Biochemist: A tyrosine stands out at this site, just where the target's N-terminal strand gives way to a helix. The target is an HTH deoR-type domain-containing protein from Lactobacillaceae, with this sequence: MLLYYRKVMKVLAEERQQMILQMLKENKVVKLQEICEKSGCSESSARRDFQLLEEKNLLVRVHGGAKIKYSLSSEPDMSGKATRNTSEKNAIAHAAAKHIQQDDVIYLDAGTSTLAMVQYLEPEQNLTVVTNGVMHASMLADKDIRTILIGGELKNTTKAIVGVEAINSLKQYRFNKVFMGMNGIHPRYGYTTPDPNEAAVKQVAMEQSEQCYVLADHTKFDEVSFVKVADVSKARIITTQLFPKLSSQYNKQTTIQEVEK

The starting design, a 77-residue minibinder, is: SLSRKTRRLLSDVHDVLYDNGLDEDDPPAVLTIELKGDRAIVTVRPDVSRRVRRQLRRVFRRHGIKNVDIRFAPAGQ

Backbone model:
């Protein structure tokens, strides 16, 4: 067997780097020894791959391995964003913004998916936007869009305003459309979120609207969190591509709008 | 399609080249490796030192390949 060394080593390195990224996607963490066992490379080669991938911002090196970068830290840390998800959030947000009509009164739920909608809103639309998101209110104000920030207790992790004052304020409004984030979407258990205080605000906002939209990526489907917000039929879902079997479970109850990236 | 043992052999060869500052050379320090049963023919650049060639032989021996023929590439390769 004749091997052209440089060509073979390039192919092996590419294969190994793809395997590392796939294992991180599946398991969130990969150990150095696992790479050596699966690929047949030396520890030195695996360490060099981890260094290269870290330099490309595709992982974070840890003692004895690597862990996934940005996709896990963005949920508990609102300052971190996964670069890989930015185009998907923008595509969903753009499609959601197209449902807004001239002179609408809308509610924007706190969250990164709905925050991405603000870039597509223009003052010429003559909107009134109500939000419990501090970041949403700041960005809307910068664009000269009429904004009402509901008052209440600030939840630091999500930058969402919650509590009895927020709930009582929301009950005074009626919305043409609301745009919501959810932590879980399940065909039987509905839309769900882990925090009862956020769930209460979401429930009231959806009750005060003519039309409800849920913005979610594929990772939210078939997931269940502690508190039910609403039945699946209460909102239309705007998402990126889903596996056909997954979308078929929901199409009997509501419209799924799948957007291209 | 390379066996796991062959992948390990090539990785250990790369480590020798890397440790001697030869892993990114153009033309490459190791051009070809031919494996025939318990024999190997390794074609290297003519300026690869005796010490590096000895280290390469040790890698192949460690993998059970006792018959290692290290050849210099022709001039102008």
């Amino acid at each position: 067997m004749l091997l052209y060394y440089r060509k073979v080593m390039k192919v092996l390195a590419e294969e190994r780097q793809q395997m590392i990224l796939q294992m991180l996607k599946e398991n969130k963490v990969v150990k150095l020894q696992e790479i050596c066992e699966k690929s047949g490379c030396s520890e030195s080669s695996a360490r060099r791959d981890f260094q290269l991938l870290e330099e490309k911002n595709l992982l974070v090196r840890v003692h004895g391995g690597a862990k996934i970068k940005y996709s896990l830290s963005s949920e508990p840390d609102m300052s971190g964003k996964a670069t890989r998800n930015t185009s998907e959030k923008n595509a969903i947000a753009h499609a959601a913004a197209k449902h807004i009509q001239q002179d609408d009164v809308i509610y924007l739920d706190a969250g990164t998916s709905t925050l991405a909608m603000v870039q597509y809103l223009e003052p010429e639309q003559n909107l009134t936007v109500v939000t419990n998101g501090v970041m949403h209110a700041s960005m809307l104000a910068d664009k000269d869009i009429r904004t009402i920030l509901i008052g209440g207790e600030l939840k630091n992790t999500t930058k969402a305003i919650v509590g009895v004052e927020a709930i009582n304020s929301l009950k005074q409004y009626r919305f043409n459309k609301v745009f919501m984030g959810m932590n879980g979407i399940h065909p039987r258990y509905g839309y769900t979120t882990p925090d009862p205080n956020e769930a209460a605000v979401k429930q009231v906002a959806m009750e005060q609207s003519e039309q409800c939209y849920v913005l979610a990526d594929h990772t939210k489907f078939d997931e269940v969190s502690f508190v039910k917000v609403a039945d699946v039929s209460k909102a239309r879902i705007i998402t990126t591509q889903l596996f056909p079997k997954l979308s078929s479970q929901y199409n009997k109850q509501t419209t799924i709008q799948e957007v291209e990236k | 399609s390379l066996s796991r043992k062959t992948r390990r052999l090539l990785s250990d060869v790369h480590d020798v080249l890397y440790d001697n500052g030869l892993d990114e050379d153009d033309p490459p320090a190791v051009l070809t490796i031919e494996l025939k049963g318990d024999r190997a023919i390794v074609t290297v650049r003519p300026d690869v030192s005796r010490r590096v060639r000895r280290q390469l032989r040790r890698v192949f021996r460690r993998h059970g390949i006792k018959n290692v023929d290290i050849r210099f590439a022709p001039a102008g390769q």

How do they meet?

Structural biologist: The binder's first strand pairs with the target's Met1, Leu3 and that tyrosine, Tyr5. Its first helix runs past the target's Met9, Leu12, the loop from Gly40 to Ser42, and Arg48. Every structure here is computed, and each verdict on binding comes from assessing those models rather than from measurement.

Biochemist: What does mutating the binder with V30L+L31V do?

Structural biologist: Predicted binding is essentially unchanged, so the start remains the running best. Loop position 30 still rests against the target's Tyr5. Strand position 31 hydrogen-bonds to it through the backbone, which either side chain allows.

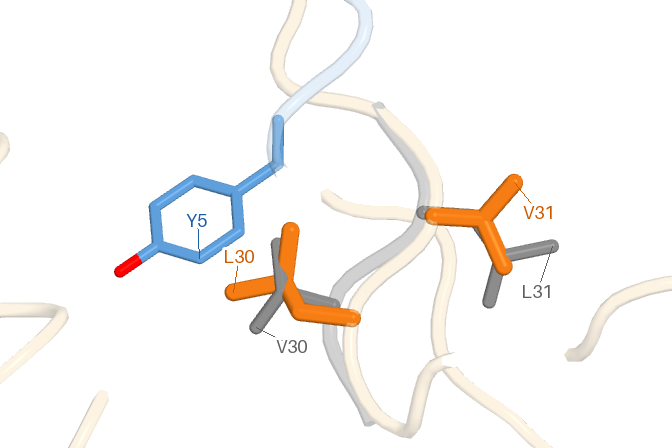
V30L+L31V beside the target's Tyr5, with old side chains gray, new ones orange and target residues blue. In every panel, a dashed line is a polar contact in that particular model; the discussion ignores those that don't recur across predictions.

Biochemist: And R4N, in the first helix?

Structural biologist: Again predicted binding holds level, and the mutation is dropped. Arg4 lies against the target's Glu37 and Gly40 and hydrogen-bonds to the Glu37 backbone. The shorter asparagine only grazes that stretch, so the bond seems dispensable.

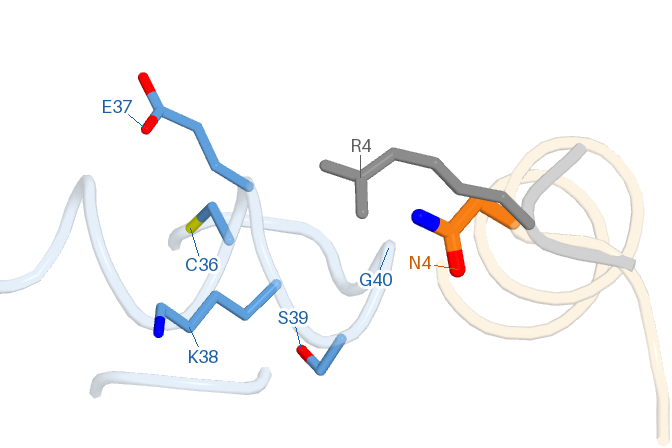
R4N near target residues Cys36 to Gly40.

Biochemist: What about R4F+D23E+V30L?

Structural biologist: Predicted binding is improved, making this the running best. Phe4 trades the hydrogen bond for packing on the target's Glu37, Ser39 and Gly40, plausibly a good seat for a flat ring. In the binder's loop, Asp23 has no lasting contact, whereas the longer Glu23 reaches a salt bridge with target Arg48. Leu30 stays on Tyr5. The credit can't be divided.

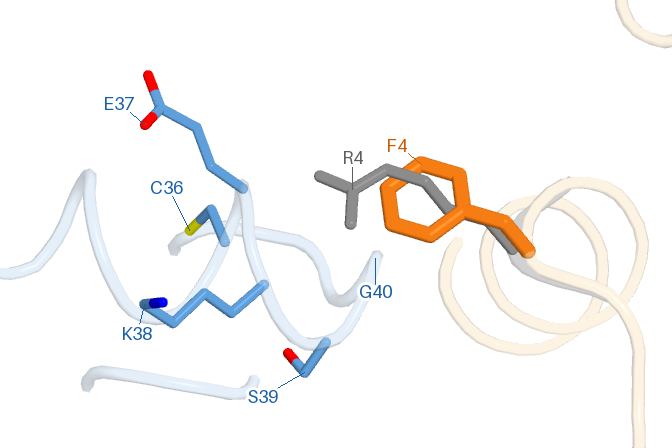
R4F alongside target residues Cys36 to Gly40.

Biochemist: How does H14E fare on that background?

Structural biologist: It is expected to enhance affinity and is carried forward. Helical His14 simply leans on the target's Met9. Glutamate keeps that contact and adds a backbone-mediated hydrogen bond with Tyr5, a hydrogen bond to Ser45 and a salt bridge with Arg48. A flexible chain with a polar tip seems to suit this partly greasy, partly polar spot.

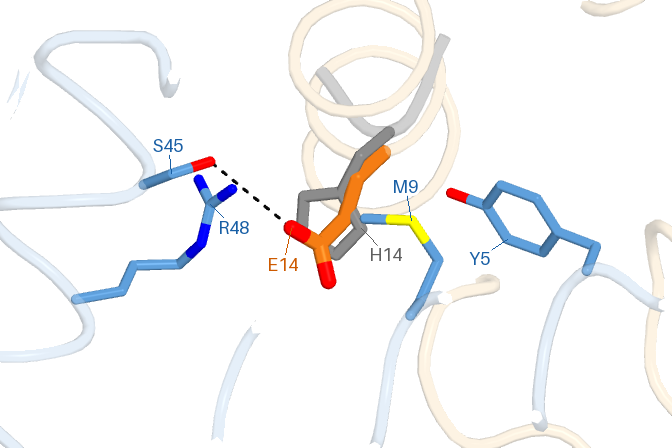
H14E among the target's Tyr5, Met9, Ser45 and Arg48.

Biochemist: What comes of R8H+L10D?

Structural biologist: Predicted binding is greatly reduced, with no reliable placement of the binder. In the running best, Arg8 sits on the target's Gly40 and bonds to its backbone, while Leu10 nestles against Leu3, Tyr5 and Met9. Burying a carboxylate there is probably costly, though His8 may contribute.

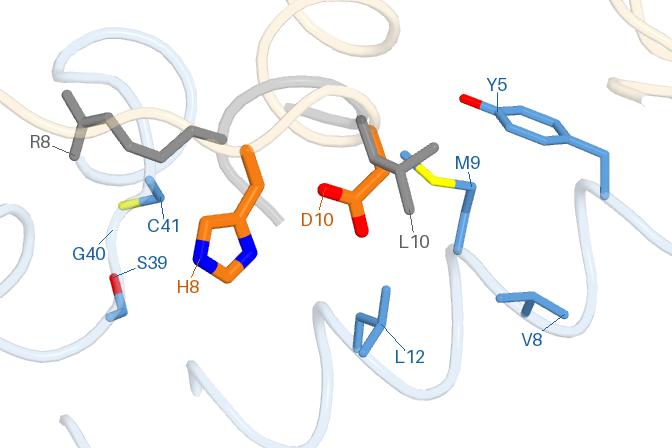
R8H+L10D with the target's Tyr5, Met9, Gly40 and neighbors.

Biochemist: Suppose the design takes F4R+E14R+Y18R?

Structural biologist: That is expected to reduce affinity sharply. Arg4 regains its bond to the target's Glu37 but loses the ring's packing. Arg14 replaces the salt bridge with positive charge near target Arg16 and Arg48. Helix position 18 gives up tyrosine's contact with Arg48 and just brushes Ser44. Repulsion is a likely contributor.

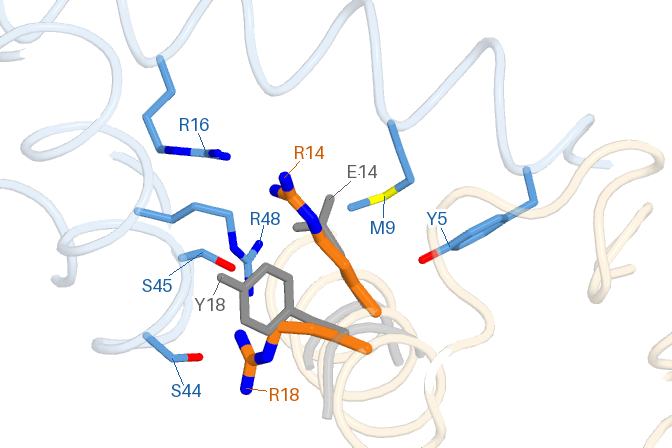
E14R and Y18R near the target's Arg16, Ser44 and Arg48.

Biochemist: And E14Q+T32I?

Structural biologist: Predicted binding is improved, and this design becomes the running best. Gln14 keeps only the packing on target Met9, so a salt bridge there isn't essential. Ile32 covers the target's Leu2 and Tyr4 as threonine does, but is more hydrophobic, which may suit them. The binder's Glu23 now packs on and hydrogen-bonds to Tyr5, while its Leu10, Val13 and Ile33 leave that ring, and its Arg7 meets target Leu12. Either mutation could be responsible.

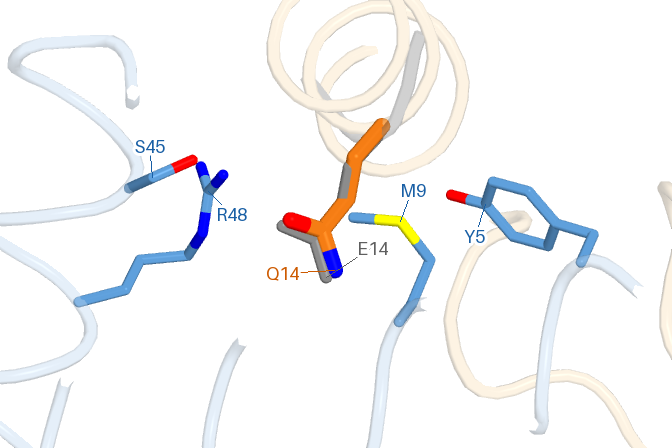
E14Q with the target's Tyr5, Met9, Ser45 and Arg48.

Biochemist: What does Q14D do by itself?

Structural biologist: Predicted binding is strongly reduced. Aspartate retains the target's Met9 and even adds a hydrogen bond to Tyr5 and a salt bridge with Arg48, but the binder's Glu23 loses its hold on Tyr5 and Arg6. Since glutamate does well at position 14, I suspect short reach, or aspartate's poorer fit in helices, more than charge alone.

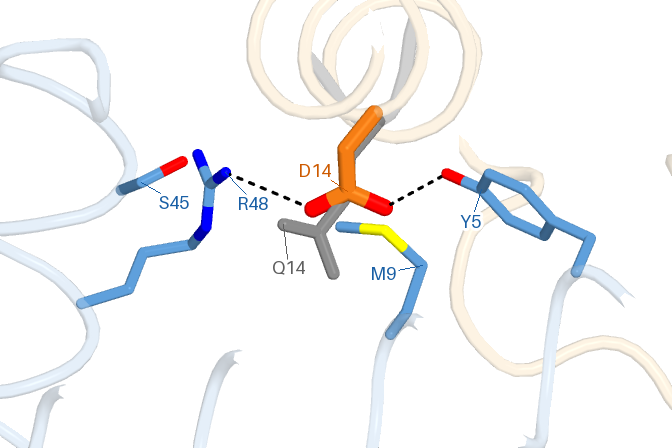
Q14D amid the target's Tyr5, Met9, Ser45 and Arg48.

Biochemist: How about D19A+E23D+I32T?

Structural biologist: This design is expected to reduce affinity. Helix position 19 has no persistent target contact either way. Asp23 hardly reaches the target's Tyr5 and loses Glu23's hydrogen bonds to Tyr5 and Arg6. Thr32 still meets the target's Leu2 and Tyr4, with less nonpolar surface. Either reversion could matter.

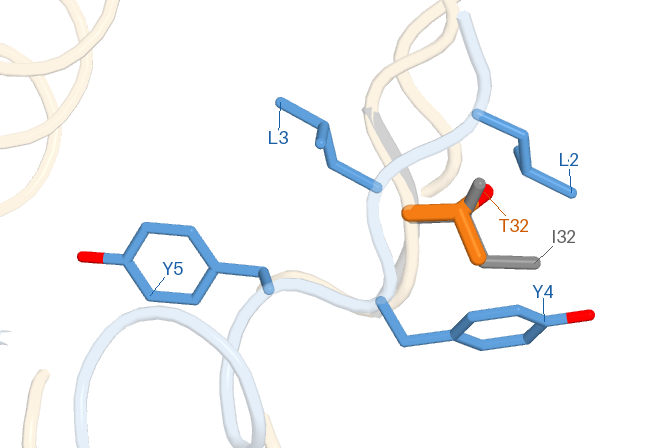
I32T opposite target residues Leu2 to Tyr5.

Biochemist: What happens with L2V+R7E+I33E?

Structural biologist: Predicted binding is heavily reduced, and the model finds no dependable docking. In the running best, the binder's Leu2, in its N-terminal loop, touches the target's Met1 and Leu12, helical Arg7 also touches Leu12, and Ile33 pairs with the Leu3 backbone. Trimming one side chain and adding acids near these nonpolar residues may all hurt.

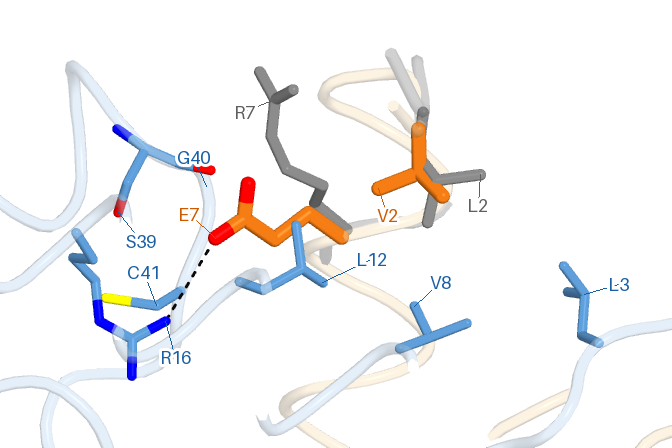
L2V and R7E near the target's Leu3, Val8, Leu12 and Arg16.

Biochemist: And Q14P+L17A?

Structural biologist: The pair is expected to reduce affinity severely, and the complex has no trustworthy arrangement. Proline probably disrupts the helix where Gln14 meets the target's Met9, and alanine lacks the bulk that Leu17 lays against Tyr5.

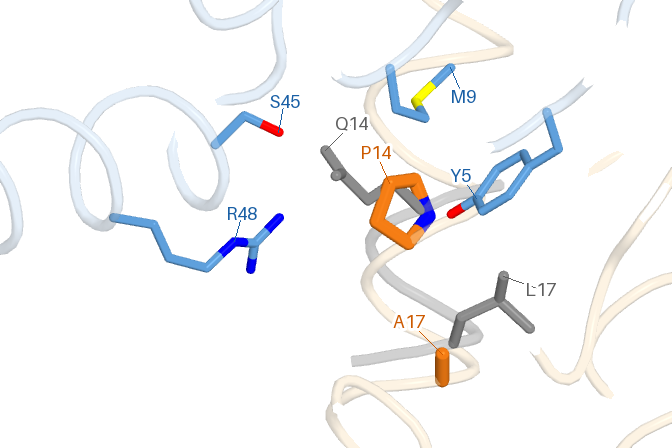
Q14P+L17A by the target's Tyr5 and Met9.

Biochemist: Where does L2Y+Q14T+P28L land?

Structural biologist: Far below the running best in predicted binding. Tyr2 extends its contacts from the target's Met1 and Leu12 to Leu3 and Val8, and loop position 28 stays on Arg6. But Thr14 exchanges Met9 packing for a hydrogen bond to Tyr5, and the binder's Glu23 lets go of Tyr5 and Arg6. That echoes Q14D, though threonine isn't isolated here.

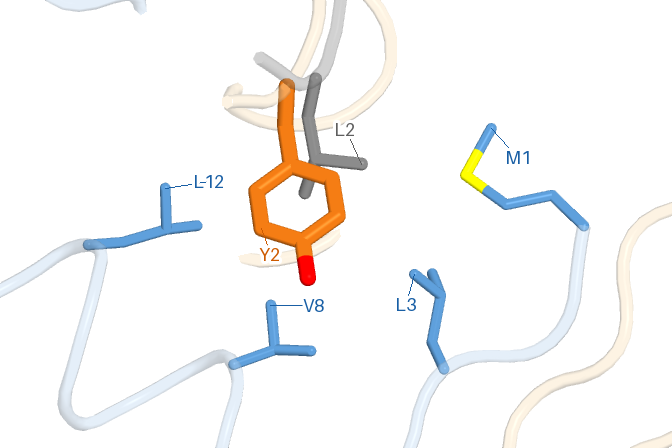
L2Y against the target's Met1, Leu3, Val8 and Leu12.

Biochemist: What about E34S?

Structural biologist: Predicted binding is about the same, so Glu34 stays. Both side chains at this strand position only skim the target's Met1 and Leu2, presumably leaving little to gain or lose.

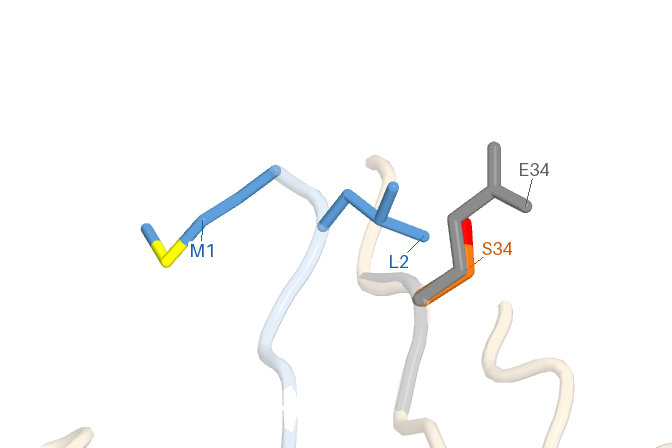
E34S next to the target's Met1 and Leu2.

Biochemist: How does V13M+Y18R+L30F compare?

Structural biologist: Predicted binding is reduced by a wide margin. Helical Met13 packs on the target's Tyr5, which valine scarcely touches, and Phe30 keeps leucine's contact with it, but the binder's Glu23 loses that ring. Arg18 hydrogen-bonds to target Ser44 yet brings like charge near Arg48, whose salt bridge with binder Asp15 disappears. Crowding and repulsion are both plausible.

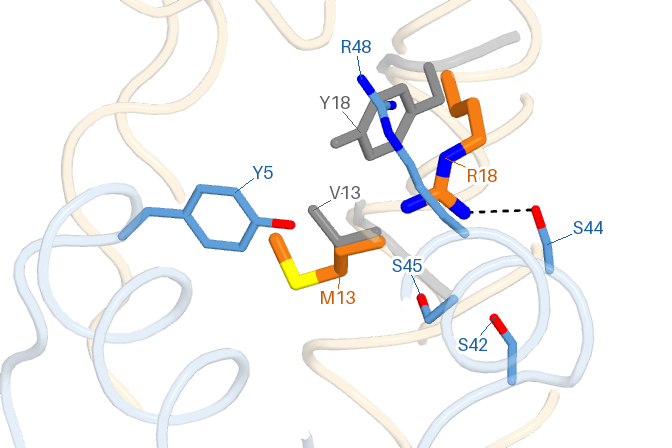
V13M and Y18R with the target's Tyr5, Ser44 and Arg48.

Biochemist: And D15S+L17F+L30Y?

Structural biologist: A large reduction in affinity is expected, and the binder's position becomes uncertain. Serine cannot replace the salt bridge from helical Asp15 to the target's Arg48, and may miss its hydrogen bond to Ser42. Aromatics in place of Leu17 and Leu30 might also crowd target Tyr5.

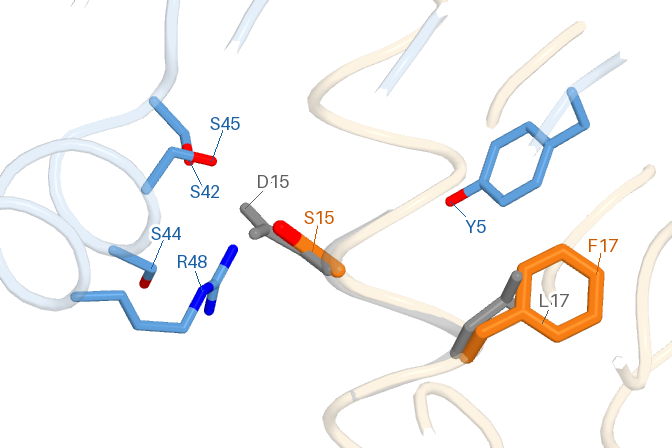
D15S and L17F, overlaid on the earlier design's pose, near the target's Tyr5, Ser42 and Arg48.

Biochemist: What does F4D+L10Y+I33V give?

Structural biologist: Predicted binding is much reduced. Asp4 abandons phenylalanine's seat on the target's Glu37, Ser39 and Gly40, perhaps repelled by Glu37. Tyr10 adds Tyr5 and Val8 to leucine's contacts with Leu3 and Met9, but may be too bulky. Val33 preserves the backbone pairing with Leu3. No single cause is established.

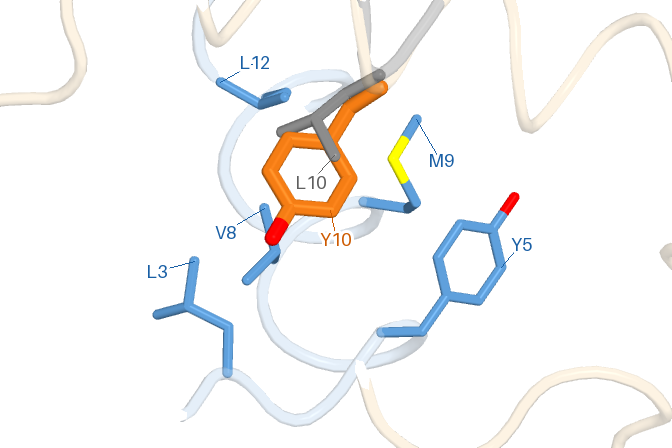
L10Y among the target's Leu3, Tyr5, Val8, Met9 and Leu12.

Biochemist: Which design is best overall?

Structural biologist: The one carrying R4F+H14Q+D23E+V30L+T32I, with a confidently modelled interface and predicted binding greatly improved over the start: SLSFKTRRLLSDVQDVLYDNGLEEDDPPALLIIELKGDRAIVTVRPDVSRRVRRQLRRVFRRHGIKNVDIRFAPAGQ

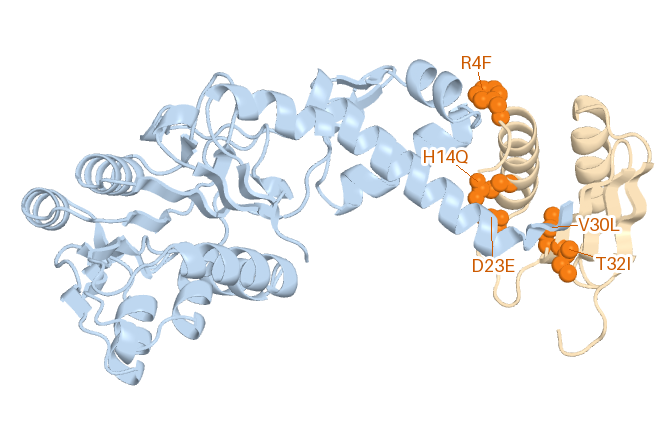
The final complex, target pale blue and binder pale orange, with side chains that differ from the start as orange spheres.

Biochemist: So what does this target want from a binder?

Structural biologist: The predictions favor a strand whose residues 31, 33 and 35 pair with the target's N-terminal backbone, with Ile32 over target Leu2 and Tyr4. Around the target's Tyr5 they favor leucines at binder positions 17 and 30 and a glutamate's reach at 23. On the helix, they favor Phe4 against target Gly40, Leu10 against Leu3 and Met9, and glutamine or glutamate at 14. Binder Ser11 hydrogen-bonds to target Ser42 and Ser45, while Asp15 and Tyr18 engage Arg48.

They disfavor aspartate at 14 most clearly. Less certainly, because those mutations come in groups, they argue against positive charge near the target's Arg48, acids at binder positions 4, 7, 10 and 33, proline within the helix, and extra bulk around target Tyr5.